# Antibody mutations at a KTSC domain surface

An aspartate sits on a loop of the target, a KTSC domain-containing protein, next to a leucine and a patch of aromatic side chains. The binder is an antibody Fv facing this region, a serine-rich loop and a helix. Structures are computed, and every verdict on binding comes from a predicted assessment of the interface, not a measurement.

Target sequence: MQRLPVSSSNIASIGYDAQSETLEVEFLDGSVYQYFNVPSGTYEGLMAASSHGSYLNSHVKGTYQYQKL

Starting design: VH: EVKLLESGPGLVQPSQTLSLTCTVSGFSLTDYHMSWVRQPPGKGLEWIAAISGSGKTDYNSALKSRLSINRDTSKSQVFLKMNSLQTEDTAIYFCTRIENREMDWYWGPGTMVTVSS VL: DIQMTQSPPSLSASLGDKVTITCQASQDIHIDLAWYQQKPGKAPRQLIRYASELMLGTPSRFSGSGSGRDFSFSISNVASEDIASYYCLQYLKLFTFGAGTKLEIK

The two are predicted to dock like this:
């Protein structure tokens, strides 16, 4: 999955695959997580957020099943 | 077992260059965000520099012109260099490890640096 | 750059009191804020992340609240082991600590 770099103190890049509804997040520590069944609207909200970290914590973490790569 | 240990010169003179080493064990530097935080005696904490798992560096803007953070991943070491030392650079210098998803910070015990003529 | 204004700089409490410490950010930092405890001669210990989420091992008498620019940290039922300095940390853009609050027990 291709990811776009973002400006954040904790997130390095974010990618999304609309067909599989999979959100992929790379953190500055080098870890990568995939979140499943994420609507495209949530991805759009994340990319538009002024804090990617706060948005992820409030709207994604704890809401969607995930795996660490 | 995760360990961070700072080492440095202890006493340095003004205008000299500070070189600090953080030696880590129990994890890989490519899997964590590393940083340096300092604390002047009796005063508060000040973040000064960081290096990401991929090697991207960031600096406190007030100090950036004097700072360099580097690492040697094969030796599990993170380095901080600070040029043109002044007496106000006297502080305990802490090495920190950051897990970014949970913002979980792990701290070394710190090393004292005194800048005095 | 984001500035953090922490108050009060010191406070004195009796055992069993509730105390509250505040931090104000110079701009909206959403919930990108942590709280730290530092006992004399020791490295800081992280108590709270994302403004209100307790770290594993943080006693439930500690709490955090707030979002945007105004944040509070409270200790209910203050105990002698709570003698420490407390710091907020913003992590929206790089990292900025508050100036700290020294808690003493009388």
């Amino acid at each position: 999955m291709q990811r776009l770099p973002v400006s954040s103190s904790n997130i390095a890049s974010i990618g999304y695959d609309a067909q599989s509804e999979t959100l992929e997040v790379e953190f500055l520590d080098g870890s990568v997580y995939q979140y499943f069944n994420v609507p495209s609207g949530t991805y759009e909200g994340l990319m538009a957020a002024s804090s990617h970290g706060s948005y992820l914590n409030s709207h994604v973490k704890g809401t969607y099943q995930y795996q660490k790569l | 077992e995760v360990k961070l240990l700072e080492s440095g010169p202890g006493l340095v003179q003004p205008s000299q260059t500070l070189s600090l080493t953080c030696t880590v064990s129990g994890f890989s530097l490519t899997d964590y965000h590393m940083s340096w935080v300092r604390q002047p005696p009796g005063k508060g904490l000040e973040w000064i520099a960081a290096i990401s798992g991929s090697g991207k560096t960031d600096y406190n803007s007030a100090l950036k012109s004097r700072l360099s953070i580097n690492r040697d991943t094969s030796k599990s070491q993170v380095f901080l260099k600070m040029n043109s030392l002044q007496t106000e650079d006297t502080a305990i210098y802490f090495c920190t490890r950051i897990e970014n998803r949970e913002m979980d910070w792990y701290w070394g015990p710190g090393t004292m640096v005194t800048v005095s003529s | 750059d984001i500035q953090m204004t922490q108050s009060p700089p010191s406070l004195s409490a009796s055992l069993g009191d509730k105390v509250t410490i505040t931090c104000q950010a110079s701009q909206d930092i959403h919930i990108d804020l942590a709280w730290y405890q530092q006992k004399p001669g020791k490295a800081p210990r992280q108590l709270i992340r994302y403004a209100s989420e307790l770290m594993l091992g943080t006693p439930s008498r500690f709490s955090g609240s707030g979002s945007g620019r105004d944040f509070s940290f409270s200790i209910s039922n203050v105990a002698s082991e709570d003698i420490a300095s407390y710091y907020c940390l913003q992590y929206l853009k790089l990292f900025t600590f508050g100036a700290g609050t020294k808690l003493e027990i009388k």

Binder residues are labelled heavy or light, and all others belong to the target. Numbering is sequential along each chain and follows no antibody scheme.

## 1. Heavy Tyr32 to Gly

Heavy Tyr32, in CDR-H1, forms a backbone-to-backbone hydrogen bond with Asp29. With glycine here, the modelled interaction gets much stronger, and this mutant becomes the current lead. The same bond persists, so the contacts do not explain the gain. Losing the ring may let the loop settle more easily.

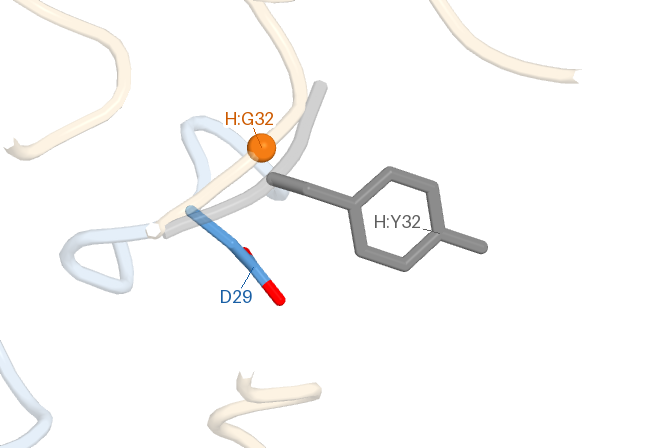
Heavy Tyr32 to Gly beside Asp29, with the old side chain in gray, the new one in orange and target residues in blue. Only one of the repeated predictions is pictured each time, with dashes for its possible hydrogen bonds; the text counts only contacts that most of the models share.

## 2. Heavy Asn100 to Asp

Heavy Asn100, in CDR-H3, lies against Asn10, Phe27, Leu28 and Asp29. Its backbone hydrogen-bonds to Asn10 and Asp29, and its side chain to the Asp29 backbone. Aspartate is predicted to destabilize the complex severely, and the mutation is dropped. No reliable pose emerges. In this lead, another negative charge near Asp29 may be hard to accommodate, since heavy Glu99 is already close.

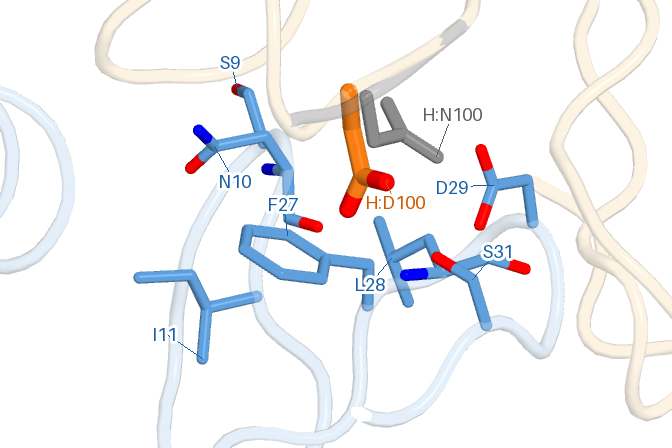
Heavy Asn100 to Asp, overlaid on the lead's pose near Asn10, Phe27, Leu28 and Asp29.

## 3. Heavy Asn100 to Asp and heavy Glu102 to Asp

The same change beside Asp29 is paired with a shortening of heavy Glu102, which forms a salt bridge with Lys61. This mutant is predicted to bind far worse and is discarded. Its placement is too uncertain to read contacts from. Heavy Asp100 alone suffices for such a loss, so the shorter acid cannot be judged separately.

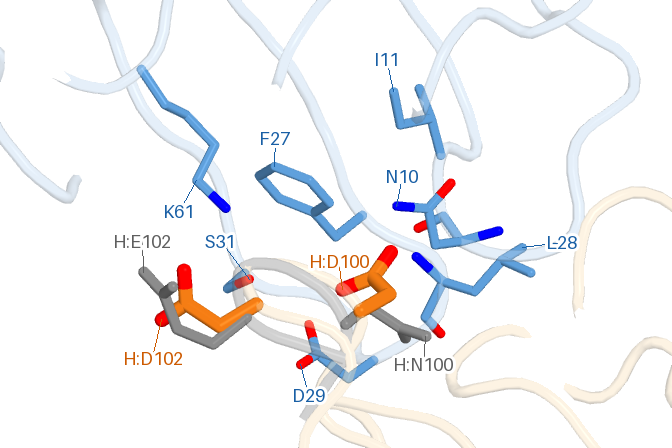
Heavy Asn100 to Asp and heavy Glu102 to Asp, overlaid on the lead's pose near Asn10, Asp29 and Lys61.

## 4. Heavy Asn100 to Asp and light Leu94 to Asn

Here the aspartate accompanies a mutation at light Leu94 in CDR-L3, whose backbone hydrogen-bonds to Ser9. The modelled interaction gets much weaker, and the lead stands. Again there is no trustworthy pose. Heavy Asp100 is the likely cause, and light Asn94 does not rescue it.

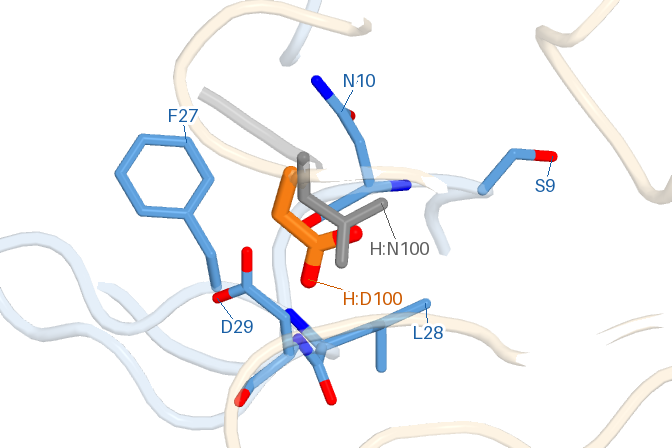
Heavy Asn100 to Asp, overlaid on the lead's pose near Ser9, Asn10, Phe27 and Asp29.

## 5. Light Ile31 to Thr

Light Ile31, in CDR-L1, rests against Ser54 on the target's helix. Threonine is predicted to stabilize the complex and joins heavy Gly32 in the current lead. The new side chain hydrogen-bonds to Ser54. It keeps isoleucine's branched shape while offering a hydroxyl, which probably suits this polar surface better.

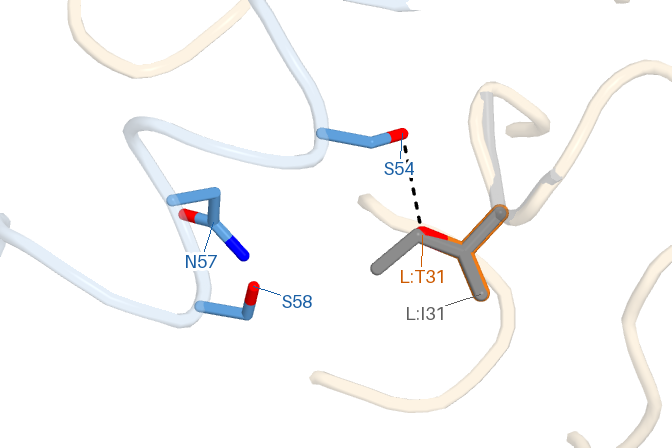
Light Ile31 to Thr beside Ser54, Asn57 and Ser58.

## 6. Light Tyr50 to Gln

Light Tyr50, in CDR-L2, hydrogen-bonds to Asn10 and lies against Gly53 and Asn57. Predicted binding is far worse with glutamine, so tyrosine stays. Only the Asn57 contact survives. Glycine leaves an open patch on the helix, which a flat ring probably covers better than a narrow, flexible side chain.

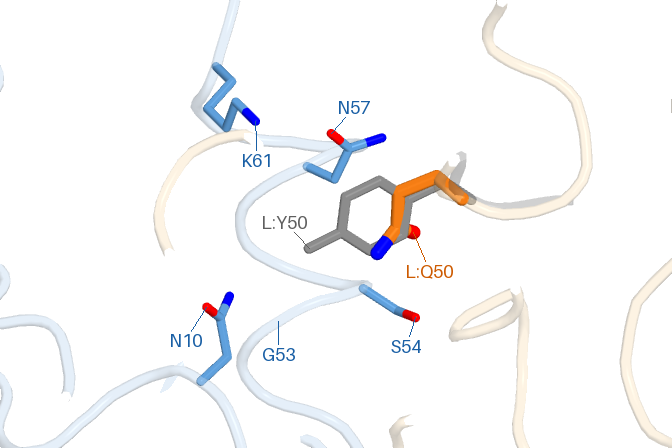
Light Tyr50 to Gln near Asn10, Gly53 and Asn57.

## 7. Light Leu94 to Gly

Light Leu94 reaches Ser9 through a backbone hydrogen bond. Removing its side chain leaves the modelled interaction about the same, and the lead is kept. Glycine retains that bond, suggesting the leucine side chain adds little. Elsewhere, light Tyr91 loses its backbone bond to Ser9, and heavy Asn100 bonds to Asn10 by side chain instead of backbone.

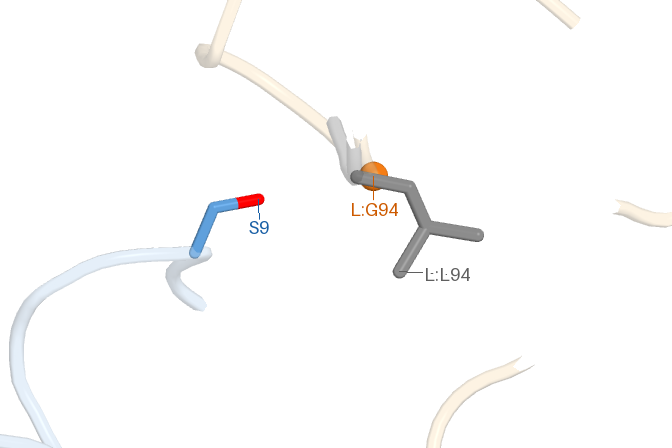
Light Leu94 to Gly beside Ser9.

## 8. Heavy Asn100 to Ser

Heavy Asn100 still touches Asn10, Phe27, Leu28 and Asp29. Serine is predicted to bind about equally well and is not adopted. It loses touch with Leu28 but preserves the hydrogen bonds, including that to the Asp29 backbone. A small hydroxyl side chain can apparently stand in for the amide.

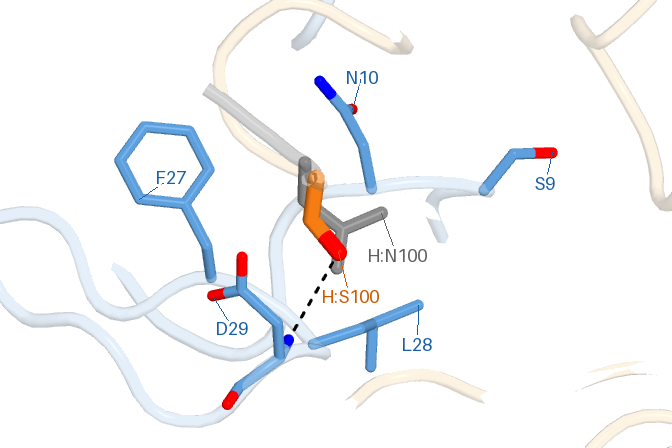
Heavy Asn100 to Ser among Asn10, Phe27, Leu28 and Asp29.

## 9. Heavy Thr30 to Arg and heavy Arg101 to Gly

Heavy Thr30, in CDR-H1, only grazes Asp29 and Gly30. Heavy Arg101, in CDR-H3, lies against Phe27, Tyr33 and Tyr66, hydrogen-bonds to Tyr35, and bonds to Lys61 through its backbone. Together the mutations weaken the modelled interaction, and neither is kept.

Heavy Arg30 remains peripheral, while heavy Gly101 retains only the backbone bond. Heavy Glu102 also loses its salt bridge with Lys61, and heavy Asn100 its contact with Leu28. Uncovering the aromatic patch is the likeliest cost, though neither mutation is tested alone.

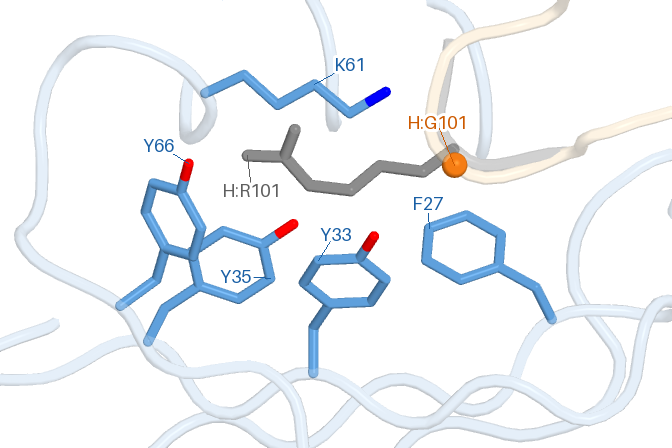
Heavy Arg101 to Gly near Phe27, Tyr33, Tyr35, Lys61 and Tyr66.

## 10. Heavy Ser52 to Thr

Heavy Ser52, in CDR-H2, sits against Leu28. The predicted stability of the complex is essentially unchanged, so serine remains. Threonine makes the same contact, and its extra methyl group seems to fit without adding anything useful.

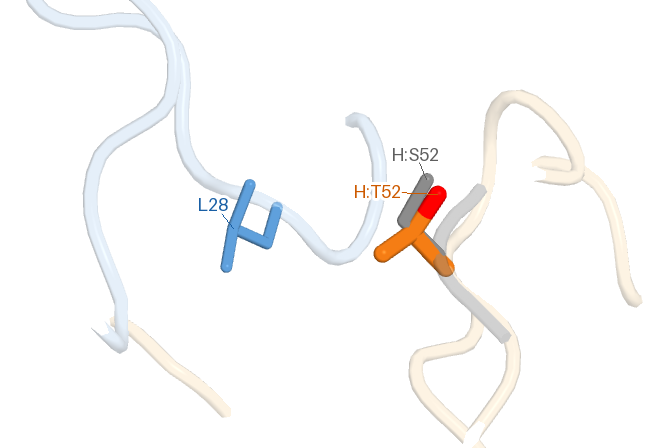
Heavy Ser52 to Thr beside Leu28.

## 11. Light Tyr50 to Trp

Light Tyr50 covers Gly53 and Asn57 and hydrogen-bonds to Asn10. With tryptophan, predicted binding holds steady, and the lead does not change. The larger ring lies across Gly53, Ser54 and Asn57 and hydrogen-bonds to Asn57 instead of Asn10. Set beside the glutamine mutant, this suggests that aromatic coverage of the helix matters more than the bond to Asn10.

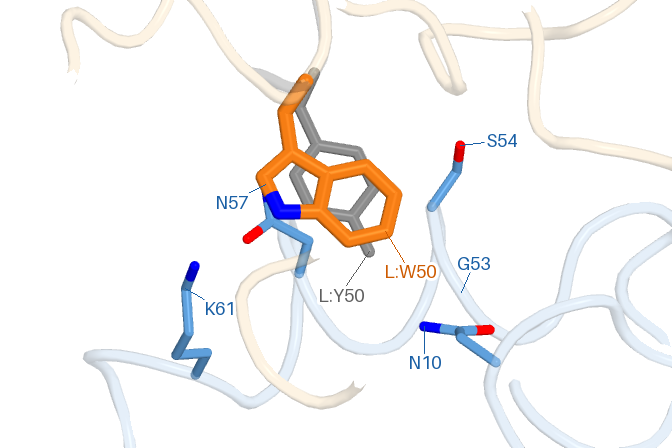
Light Tyr50 to Trp near Asn10, Gly53, Ser54 and Asn57.

## 12. Heavy Gly53 to Ser and heavy Arg101 to Phe

Heavy Gly53, in CDR-H2, makes a backbone-to-backbone hydrogen bond with Leu28. Heavy Arg101 spans Phe27, Tyr33 and Tyr66, with bonds to Tyr35 and Lys61. The pair is predicted to bind better, and both mutations enter the current lead.

Heavy Ser53 keeps the backbone bond, touches Asp29, and hydrogen-bonds through its hydroxyl to the backbones of Leu28 and Gly30. Heavy Phe101 gives up the Tyr35 bond but lies against Phe27, Tyr33, Tyr66 and Lys61, retaining the backbone bond to Lys61. Heavy Asn100 loses its close fit against Asn10 and Leu28, and now bonds to Asn10 by its side chain. The hydroxyl plausibly suits the loop's exposed backbone, and the ring the aromatic patch, but the credit cannot be divided.

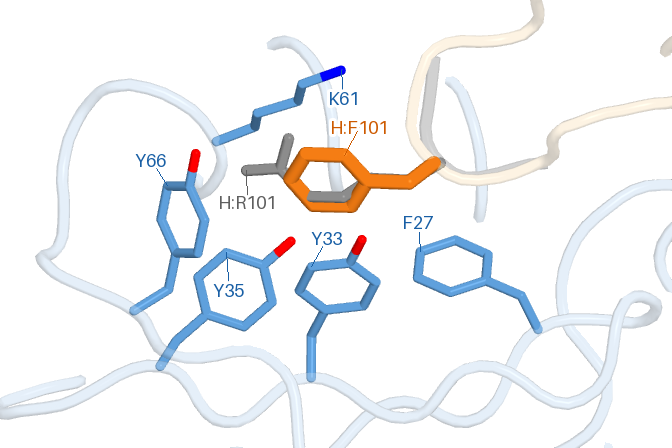
Heavy Arg101 to Phe among Phe27, Tyr33, Tyr35, Lys61 and Tyr66.

## 13. Heavy Asn100 to Ser and light Asp32 to Leu

Heavy Asn100 now touches Phe27 and hydrogen-bonds to Asn10 and Asp29. Light Asp32, in CDR-L1, hydrogen-bonds to Ser51 and Ser54. The combination is predicted to destabilize the complex greatly and is set aside. No dependable pose is found. Suspicion falls on leucine, whose side chain cannot bond to those serines. Heavy Ser100 was tolerated before, though in an earlier lead, so this remains an inference.

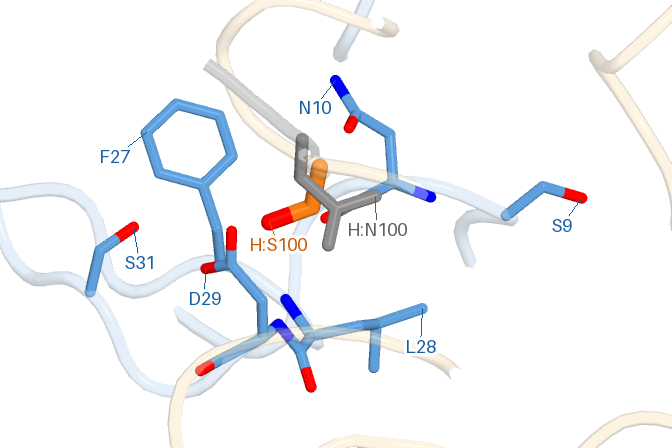
Heavy Asn100 to Ser, overlaid on the lead's pose near Asn10, Phe27 and Asp29.

## 14. Heavy Asn100 to Asp

Heavy Asn100, bonded to Asn10 and Asp29, again becomes aspartate, now alongside light Thr31, heavy Ser53 and heavy Phe101. This time the modelled interaction is about as strong as the lead's, and asparagine is retained.

Heavy Asp100 touches Asn10, Phe27 and Asp29 and hydrogen-bonds to Asn10 and Asp29, despite the like charge of the latter. Light Tyr50 regains its bond to Asn10, and light Tyr91 takes over from light Leu94 in bonding to Ser9. The intervening mutations may steady the interface enough to absorb the charge, so the earlier penalty appears to depend on context.

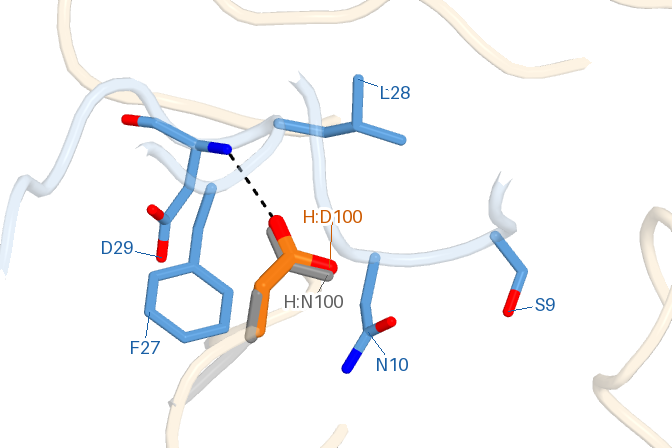
Heavy Asn100 to Asp among Asn10, Phe27, Leu28 and Asp29.

## 15. Light Leu94 to Pro

Light Leu94 holds a backbone hydrogen bond to Ser9. Proline makes no appreciable difference to predicted binding, and leucine stays. Lacking a backbone NH, proline only brushes Ser9, but light Tyr91 gains a backbone bond to that serine, which may compensate.

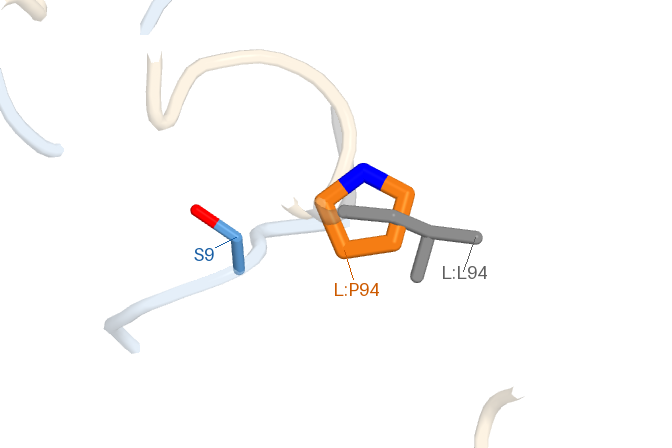
Light Leu94 to Pro beside Ser9.

## The final design

The best design is mutant 12, carrying heavy Gly32, Ser53 and Phe101 with light Thr31. It is predicted to bind far better than the starting design, and its modelled interface is confidently placed.

Final sequence: VH: EVKLLESGPGLVQPSQTLSLTCTVSGFSLTDGHMSWVRQPPGKGLEWIAAISSSGKTDYNSALKSRLSINRDTSKSQVFLKMNSLQTEDTAIYFCTRIENFEMDWYWGPGTMVTVSS VL: DIQMTQSPPSLSASLGDKVTITCQASQDIHTDLAWYQQKPGKAPRQLIRYASELMLGTPSRFSGSGSGRDFSFSISNVASEDIASYYCLQYLKLFTFGAGTKLEIK

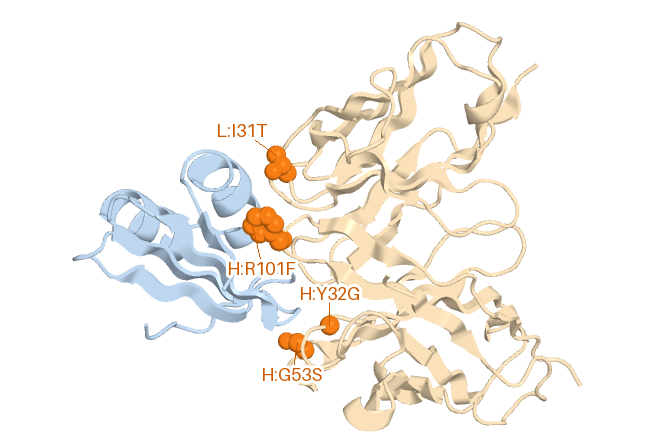
The final complex, with the target in pale blue, the binder in pale orange and the side chains that differ from the start as orange spheres.

## What this target wants

At the Leu28–Gly30 loop, the predictions favor small residues that hydrogen-bond to the backbone: glycine at heavy 32, and asparagine or serine at heavy 100. Aspartate at heavy 100 is risky, being tolerated only in the later lead. Phe27, Tyr33 and Tyr66 appear to want a large side chain at heavy 101, where phenylalanine is favored together with heavy Ser53. Heavy Glu102 supplies an opposite charge for Lys61.

Along the helix, the predictions favor tyrosine or tryptophan at light 50, covering Gly53 and Asn57. They also favor polar partners for Ser51 and Ser54: threonine at light 31 and probably aspartate at light 32. Heavy 52 accepts serine or threonine, and light 94 accepts leucine, glycine or proline. The changes to avoid are losing the ring at light 50 and, less certainly, stripping the side chain from heavy 101 or making light 32 hydrophobic.